Antibody Fv design against Podoplea cytidine deaminase

The target, cytidine deaminase from Podoplea: MSEAQDISSLPEEDQDLCLKSMEMRESAYCPYSKFSVGAALRCSDNSIVGGCNVENASYGLCICAERTAFVSAIASGQTEFKSIAVSADLKKDEFASPCGACRQFMAEFHPSLPIFLVRPDGKVKKTDLSKLLPLAFSPKSISLPF

The starting Fv: VH: QVQLQESGPGLVAPSQSLSITCTVSGFFLYDFRINWVRQPPGKGLEWLGMIYYSGNTKYNSALKSRLSISKDNSKSQVFLKMNSLHTDDTARYYCARGNEAKFDYWGQGTTLTVSS VL: DIVLTQSPASLSASVGETVTITCRASGNVVKKLAWYQQKQGKSPQLLVYYADDLADGVPSRFSGSGSGTQYSLKINSLQPDDFGSYYCQHLWRGPYTFGGGTKLEIK

In silico complex, binder last:
């Protein structure tokens, strides 16, 4: 995981991705926790697909921003992805990282997916999925007859 | 320390255009949304529009044909332009910093009078 | 567009009383509702956001509540400095409309 840096110090395409993740927090449906999370997923054609968390009164049915971005992208015909930015507002100067369920979900599509963790004040940390979920269970980990 | 300050022409004739500048300090404009709100004399608050981090904009539905919001991140300035003014546009105009849940810092506002 | 209806439009109360101001939304705003205080000749100041979270520096005698389409601001032990106007605002998927306001006058 990198040191925190300003979004403005990133390559321009990565800046756009991070800013989109911040924008997507507006769409979050989170009346129970009031914890808004936005995500922005860079597809292989360089398009960006947004996502936001959607809560349910039964918390086991909640879906995270990362997963909403992926399912939206897949539903629109995208199958390969370059990177994801995730934005959430934790108290103090903390960075929110994906939960374990979201890490495993993303590993299906890209086990080493680059990840930007974005704070509302414009600070960002870079990491990747292989660091957050080492030895992830994935299609490549299983010799399946597909 | 977060501060926002509006500056504008004060008095404008009907049918002319308005340009008001919001100058910010204590935060990097690139990282925040800026909203415009007006308040006619003796009346309530009316949201006019906002500019996102990216430069994308969203406007009050009734006024959007006359409004334009832009910014210059390097100058820490946000601009409100309104065309085709009429006397009902007389109000105090505010800029405010916000996020998806609140407008936490407001400028002092600047008064616009539209009068011939 | 979501319309916010505040009531009452004006209210007189004595120091030490408890008052409640209500805000009804024409559609579900998912607790993305803020309250502002505006004293005569001053800019609005944030009191409450996300329906019930107090902004920094706001006395605990202020409290917000509500969900869905019904929201309230309660002021316990009214102080002389509390007179002025109060506005609700929703921040659910713009436009970010304000309520019509409530003028609080202290006897």
């Amino acid at each position: 995981m990198s040191e925190a840096q300003d979004i403005s110090s990133l390559p321009e395409e990565d800046q756009d991705l991070c800013l989109k993740s911040m924008e997507m927090r507006e769409s979050a449906y989170c009346p129970y926790s009031k914890f808004s999370v936005g995500a922005a997923l860079r597809c292989s054609d360089n398009s960006i697909v947004g996502g936001c968390n959607v809560e349910n009164a039964s918390y086991g049915l909640c879906i995270c921003a990362e997963r909403t971005a992926f399912v939206s992208a897949i539903a629109s015909g995208q199958t390969e992805f370059k990177s994801i930015a995730v934005s959430a507002d934790l108290k103090k100067d903390e960075f929110a990282s994906p939960c374990g369920a979201c890490r495993q979900f993303m590993a299906e599509f890209h086990p080493s997916l680059p990840i930007f963790l974005v704070r509302p004040d414009g600070k960002v940390k870079k990491t990747d999925l292989s660091k957050l979920l080492p030895l992830a269970f994935s299609p490549k980990s299983i010799s399946l007859p597909f | 320390q977060v501060q926002l300050q509006e500056s504008g022409p004060g008095l404008v004739a009907p049918s002319q255009s308005l340009s008001i500048t919001c100058t910010v300090s204590g935060f990097f404009l690139y990282d925040f949304r800026i909203n415009w709100v007006r308040q006619p004399p003796g009346k309530g608050l009316e949201w006019l529009g906002m500019i996102y981090y990216s430069g994308n904009t969203k406007y009050n539905s009734a006024l959007k044909s006359r409004l334009s919001i832009s910014k210059d991140n390097s100058k820490s300035q946000v601009f409100l332009k309104m065309n085709s003014l009429h006397t009902d546009d007389t109000a105090r105009y505010y800029c405010a910093r916000g996020n998806e849940a609140k407008f936490d810092y407001w400028g002092q506002g600047t008064t616009l009078t539209v009068s011939s | 567009d979501i319309v916010l209806t505040q009531s009452p439009a004006s209210l007189s109360a004595s120091v030490g009383e408890t008052v409640t101001i209500t805000c009804r939304a024409s559609g579900n705003v998912v607790k993305k509702l803020a309250w502002y205080q505006q004293k005569q000749g001053k800019s609005p100041q944030l009191l409450v956001y996300y329906a019930d979270d107090l902004a920094d520096g706001v006395p605990s005698r202020f409290s917000g509540s509500g969900s869905g389409t019904q929201y309230s601001l309660k002021i316990n032990s009214l102080q002389p400095d509390d007179f002025g106007s109060y506005y609700c605002q929703h921040l659910w998927r713009g436009p970010y409309t304000f309520g019509g306001g409530t003028k609080l006058e202290i006897k």

The site centred on a target helix running through Leu19, Glu23, Arg25 and Glu26, and the following loop out to Lys34. The heavy chain lay along the helix, the light chain covered the loop, and both met at Glu26. All structures and binding changes described here were computed, and none was measured. Binder residues are marked heavy or light, and unmarked residues belong to the target. Numbering is sequential along each chain.

The first variant was heavy R33I+N99G. Heavy Arg33 had formed a salt bridge with Glu26, while heavy Asn99 had no lasting contact. The pair was predicted to bind better and became the working design. Heavy Ile33 still lay against Glu26, heavy Gly99 grazed it, and heavy Tyr30 reached Ile7. With the salt bridge and heavy Tyr52's hydrogen bond to Glu26 gone, the contacts did not readily explain the gain.

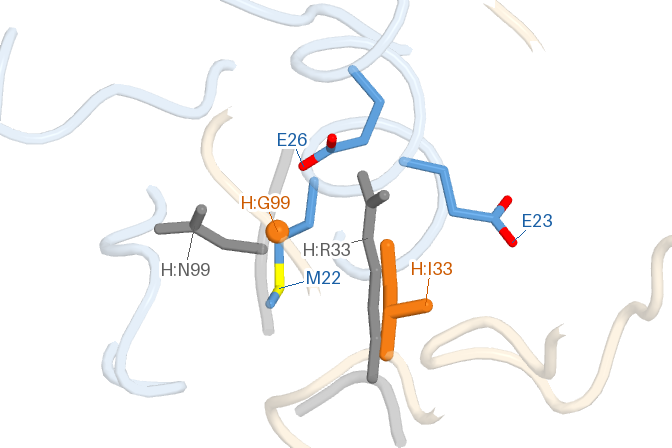
Heavy R33I+N99G near Met22, Glu23 and Glu26, with old side chains gray, new ones orange and target residues blue. Each close-up shows one of several predicted models, with close polar atoms joined by dashes; a bond that most other predictions lack is treated as absent in the text.

Heavy Y30F+S54N with light K31R+D53P altered heavy-chain hydrogen bonds to Gln15 and Glu23, along with the light chain's glancing contact with Pro31 and a salt bridge to Lys34. Predicted binding was greatly reduced. No reliable pose emerged, though phenylalanine lacks tyrosine's hydroxyl and proline cannot form a salt bridge.

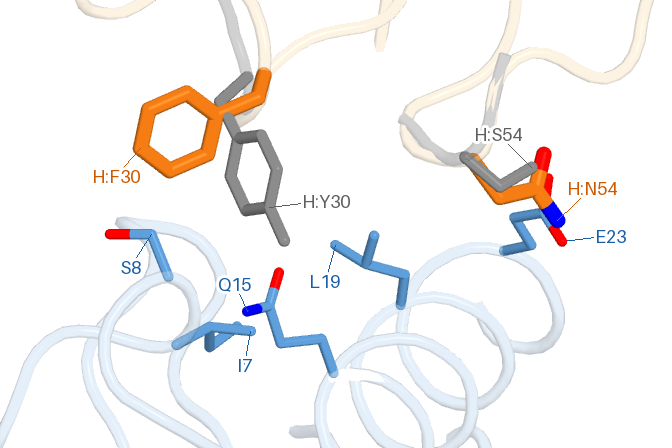
Heavy Y30F+S54N overlaid on the earlier pose, near Ile7, Gln15, Leu19 and Glu23.

Light K31A+K32S replaced two lysines, the first brushing Pro31 and the second hydrogen bonding to the backbone of Glu26 and Ala28. This variant was predicted to bind far worse. Neither small residue kept a steady contact. Light Lys32 was probably the greater loss, since its long side chain can carry an amine to backbone carbonyls beyond serine's reach.

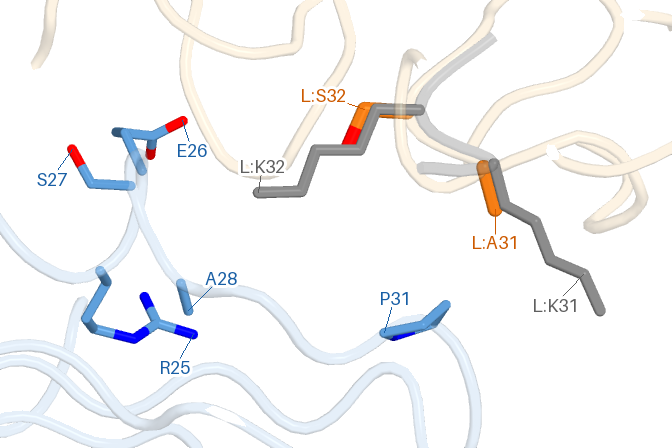
Light K31A+K32S near Glu26, Ala28 and Pro31.

Heavy Y30T+G99A+E100D came with light D52Q. Heavy Tyr30 had touched Ile7, Gln15 and Leu19, heavy Gly99 had grazed Glu26, and the two acids had paired with Arg25 and Lys34, respectively. The set was expected to reduce affinity sharply. It could not be placed with confidence, so weakened salt bridges were only a possible cause.

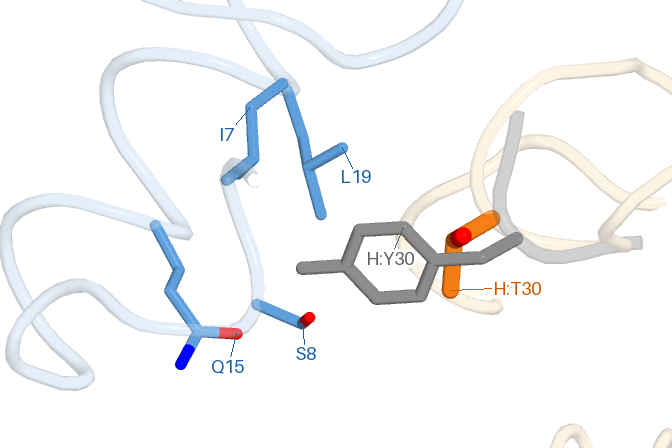
Heavy Y30T overlaid on the earlier pose, near Ile7, Gln15 and Leu19.

In heavy S54R+N56Y with light K31V+D52F, the old heavy residues had sat at Glu23, the serine hydrogen bonding to it, and the light ones at Pro31 and Lys34. The swaps were predicted to be highly damaging. The pose was uncertain, but two bulky side chains may have crowded the helix.

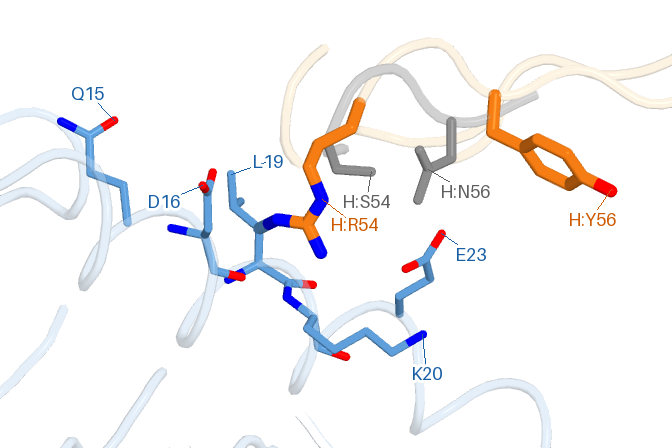
Heavy S54R+N56Y near Leu19, Lys20 and Glu23.

Heavy E100H with light Y50D replaced the acid paired with Arg25 and the ring resting on Lys34. Predicted binding was reduced. Heavy His100 hydrogen bonded to Arg25 and Glu26, and light Asp50 still touched Lys34. These contacts apparently could not make up for losing the salt bridge and light Lys32's bonds to the target backbone.

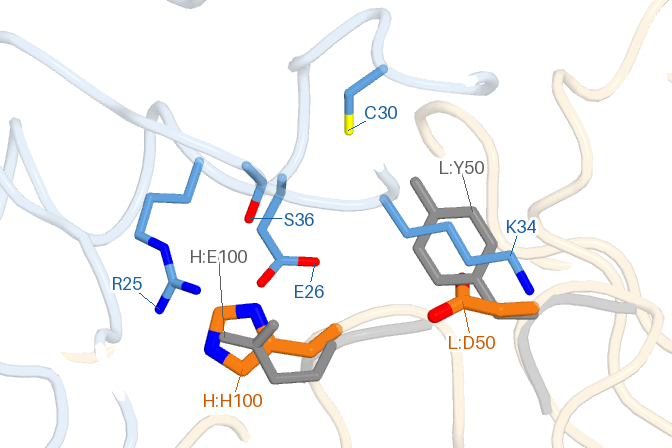
Heavy E100H and light Y50D near Arg25, Glu26 and Lys34.

Heavy D31K+N56V with light K31Y+K32G changed residues loosely touching the Asp121 region, Glu23 and Pro31, as well as the lysine bonded to the target backbone. The variant was predicted to bind much worse. No dependable pose was found, although the loss of light Lys32 was again a plausible contributor.

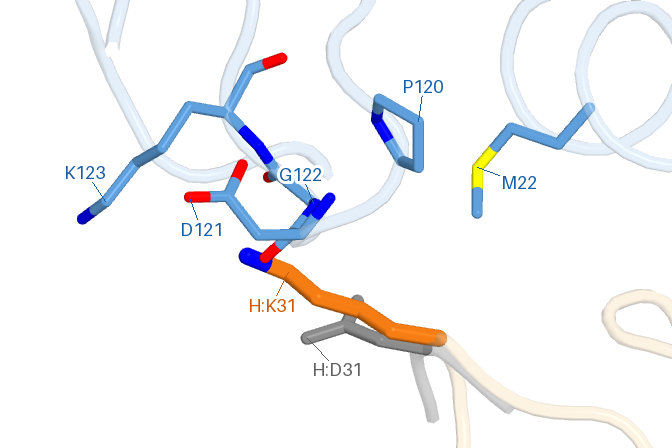
Heavy D31K overlaid on the earlier pose, near Met22, Asp121 and Lys123.

Heavy I33N with light K32F exchanged the isoleucine against Glu26 and the lysine bonded to Glu26 and Ala28. Expected affinity fell steeply, and the binding geometry was left in doubt. A phenyl ring cannot donate lysine's hydrogen bonds, which may account for part of the drop.

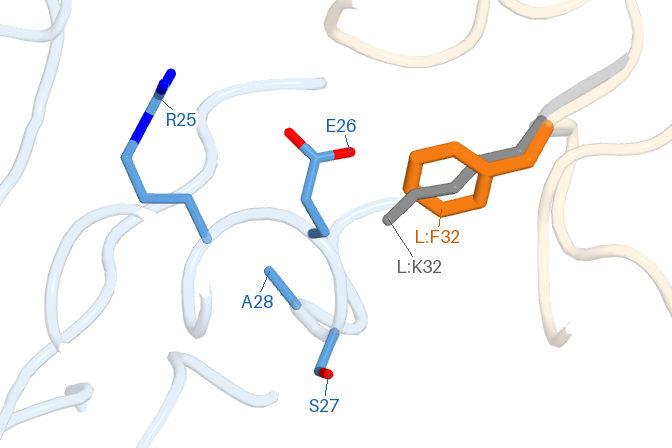
Light K32F overlaid on the earlier pose, near Glu26, Ser27 and Ala28.

Heavy Y30R+D31H+I33W+S54L replaced residues that had touched, in order, Leu19 and its surroundings, the Asp121 region, Glu26 and Glu23. It was predicted to bind worse. The Fv adopted a different pose, with heavy Arg30 pairing with Glu12 and Asp16 and heavy His31 meeting Ser8, Gln15 and Leu19. Heavy Leu54 lay on Leu19 and Lys20, while heavy Trp33 only skimmed Glu26. The new salt bridges seemingly did not compensate for the shift.

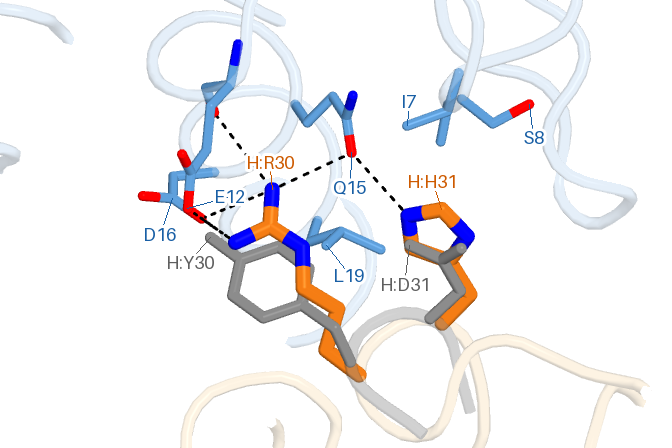
Heavy Y30R+D31H near Glu12, Gln15, Asp16 and Leu19, with the old binder overlaid on the new pose.

Heavy S54L+N56L+G98S+E100N changed two polar neighbours of Glu23, a glycine with no steady contact, and the partner of Arg25. A large loss of binding was predicted. Without a trustworthy pose the cause was unclear, though leucine side chains cannot hydrogen bond and asparagine offers Arg25 no charge.

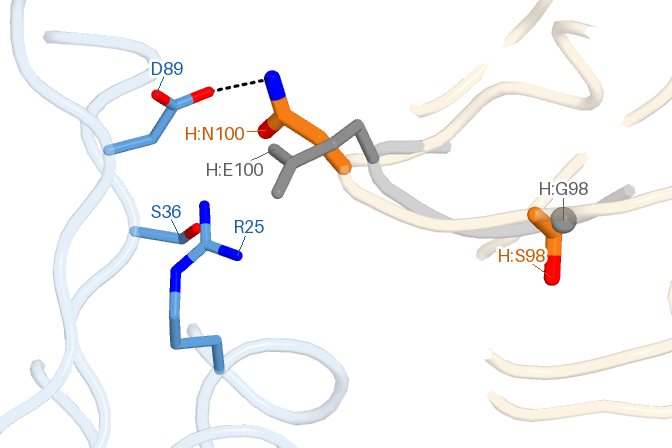
Heavy G98S+E100N near Arg25, Ser36 and Asp89.

Light V30M+K32L swapped the valine against Tyr29 and Pro31 and the backbone-binding lysine. The pair was predicted to be severely damaging and gave no reliable pose. This again suggested a need for the lysine's amine, although light Lys32 was never changed alone.

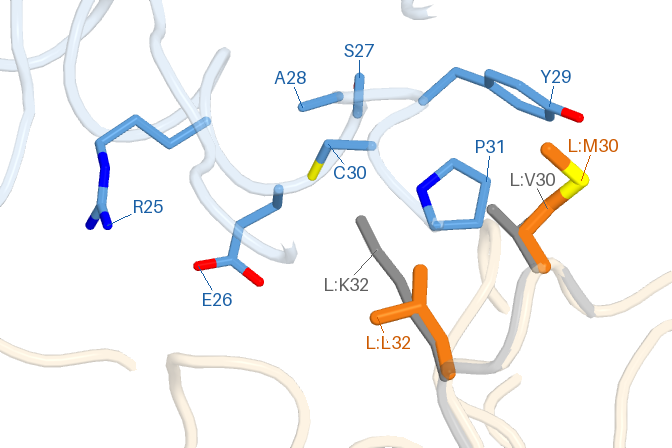
Light V30M+K32L overlaid on the earlier pose, near Glu26, Ala28, Tyr29 and Pro31.

Heavy Y53K+S54L+E100S came with light Y50W. Heavy Tyr53 had covered Leu19, Met22 and Glu23, and the others had engaged Glu23, Arg25 and Lys34, respectively. Predicted binding was much reduced. The placement was uncertain, but giving up both a ring on the helix and the Arg25 salt bridge was probably costly.

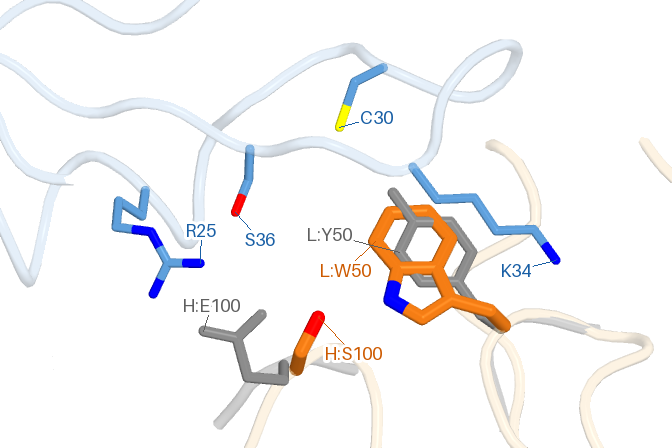
Heavy E100S and light Y50W overlaid on the earlier pose, near Arg25, Cys30 and Lys34.

Heavy Y52W+Y53L with light V30T+D53E altered two tyrosines on the helix, the valine on Tyr29 and Pro31, and an acid paired with Lys34. The combination was expected to reduce affinity. Both new heavy residues stayed on the helix, and light Glu53 kept the salt bridge. However, light Thr30 missed Pro31 and light Trp92 left Ala28 and Tyr29, pointing to poorer packing on the loop.

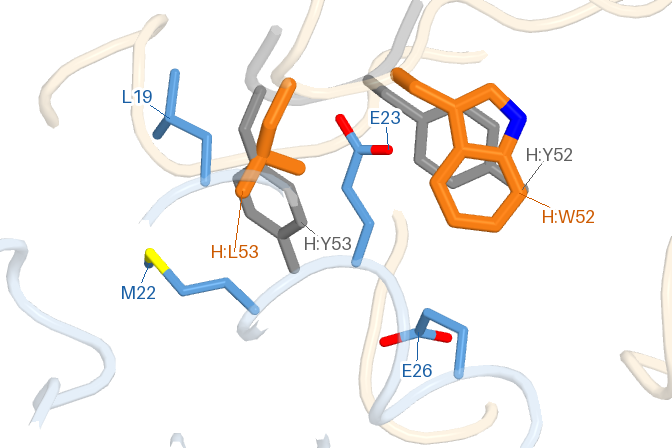
Heavy Y52W+Y53L near Leu19, Met22, Glu23 and Glu26.

In heavy D31L+I34M+S54T+A101R, the aspartate had grazed Met22 and Pro120 through Gly122, the serine had bonded to Glu23, and the other two had no steady contact. This variant was predicted to bind far better and became the working design. Heavy Leu31 settled against Asp121 and Gly122, and heavy Thr54 kept the Glu23 bond while adding packing on Leu19 and Glu23. Heavy Arg101 paired with Asp89 and bonded to the Lys34 backbone, whereas heavy Met34 stayed off the target. Heavy Tyr52 and Tyr53 gained hydrogen bonds to Glu26 and Arg25, respectively, and heavy Tyr30 lost its contacts. The new salt bridge and the removal of an acid beside Asp121 plausibly helped, but no swap was isolated.

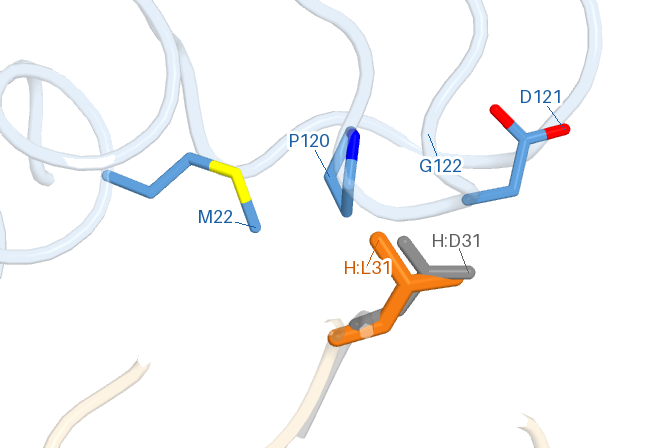
Heavy D31L near Met22, Pro120, Asp121 and Gly122.

Heavy Y52K+N56R came with light W92I+G94F. Heavy Tyr52 and the backbone of light Gly94 had bonded to Glu26, heavy Asn56 had bonded to Glu23, and light Trp92 had covered Ser27 and Ala28. Predicted binding was reduced relative to the new working design. Heavy Lys52 touched Glu23 and heavy Arg56 brushed it, neither forming a salt bridge, and both light positions lost contact. Added positive charge appeared a poor substitute for well-placed hydrogen bonds and packing.

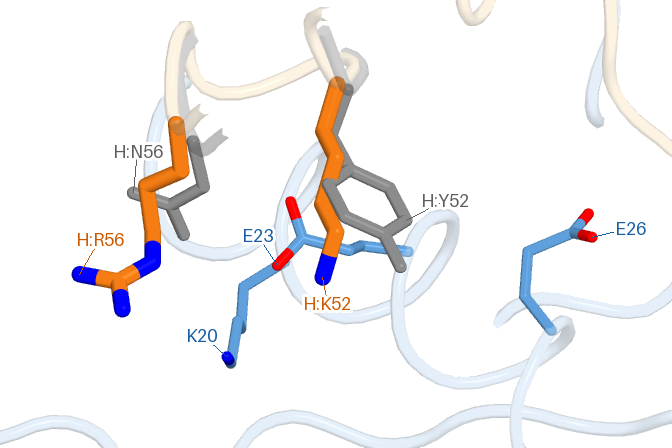
Heavy Y52K+N56R near Lys20, Glu23 and Glu26.

Heavy Y52N+E100Q with light D53Y+W92R replaced the tyrosine bonded to Glu26, acids paired with Arg25 and Lys34, and the tryptophan on Ser27 and Ala28. The swaps were predicted to be damaging. Heavy Asn52 touched only Glu23, heavy Gln100 lay against Asp89, light Tyr53 rested on Lys34, and light Arg92 skimmed Glu26. Heavy Arg101 also parted from Asp89, so lost salt bridges were a likely cause.

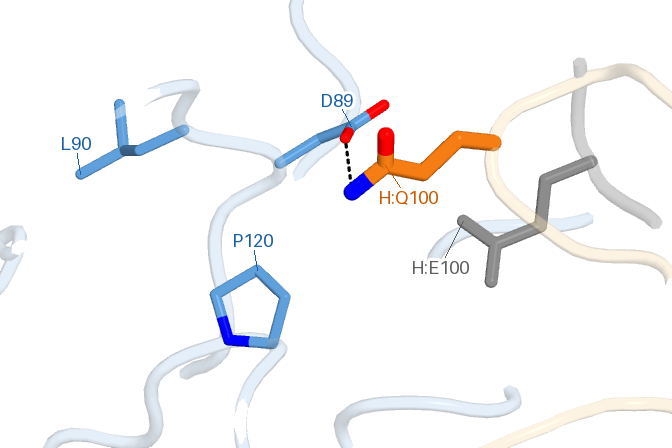
Heavy E100Q near Asp89, Leu90 and Pro120, with the old binder overlaid on the new pose.

Heavy Y52M with light G94A changed two residues that had hydrogen bonded to Glu26. Predicted binding was essentially unchanged, and the working design was kept. Both bonds disappeared, but heavy Met52 still lay across Glu23 and Glu26, suggesting that packing mattered more there than the hydroxyl.

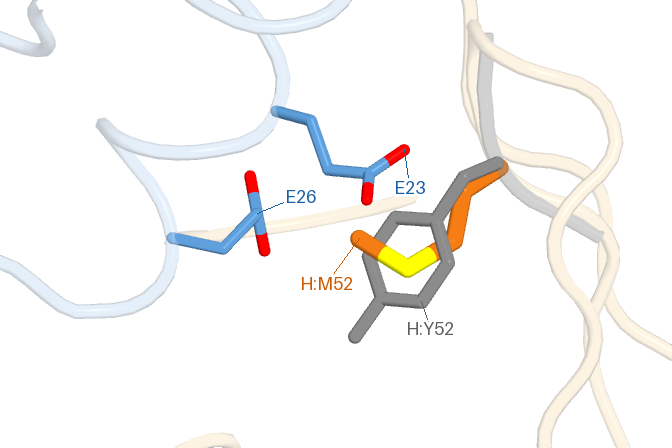
Heavy Y52M near Glu23 and Glu26.

The best design overall carried heavy D31L+R33I+I34M+S54T+N99G+A101R with the light chain unchanged. Its interface was modelled with confidence, and it was predicted to bind far better than the start.

Its sequence: VH: QVQLQESGPGLVAPSQSLSITCTVSGFFLYLFIMNWVRQPPGKGLEWLGMIYYTGNTKYNSALKSRLSISKDNSKSQVFLKMNSLHTDDTARYYCARGGERKFDYWGQGTTLTVSS VL: DIVLTQSPASLSASVGETVTITCRASGNVVKKLAWYQQKQGKSPQLLVYYADDLADGVPSRFSGSGSGTQYSLKINSLQPDDFGSYYCQHLWRGPYTFGGGTKLEIK

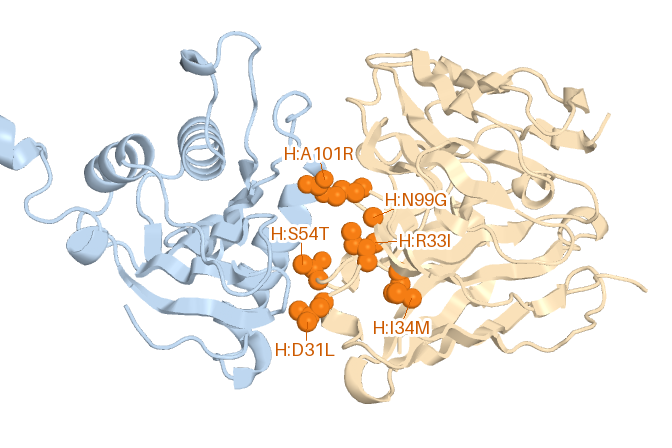
The whole final complex, with the target pale blue, the binder pale orange and side chains that differ from the start as orange spheres.

Along the target helix, the predictions favored a ring at heavy 53 over Leu19 and Met22, small polar residues at heavy 54 and 56 for Glu23, and tyrosine or methionine at heavy 52 to span Glu23 and Glu26. They also favored glutamate at heavy 100 for Arg25, arginine at heavy 101 for Asp89, and leucine at heavy 31 beside Asp121. From the light chain, they favored Lys32 reaching the target backbone, Tyr96 bonding to target Glu26, and Val30 and Trp92 covering the start of the loop, with light Tyr50, Asp52 and Asp53 around target Lys34.

The predictions argued against replacing light Lys32, neutralizing heavy Glu100, putting bulky residues at heavy 54 and 56, or adding positive charge merely because an acid lay nearby. Since every variant combined swaps, each single-position preference remains an inference.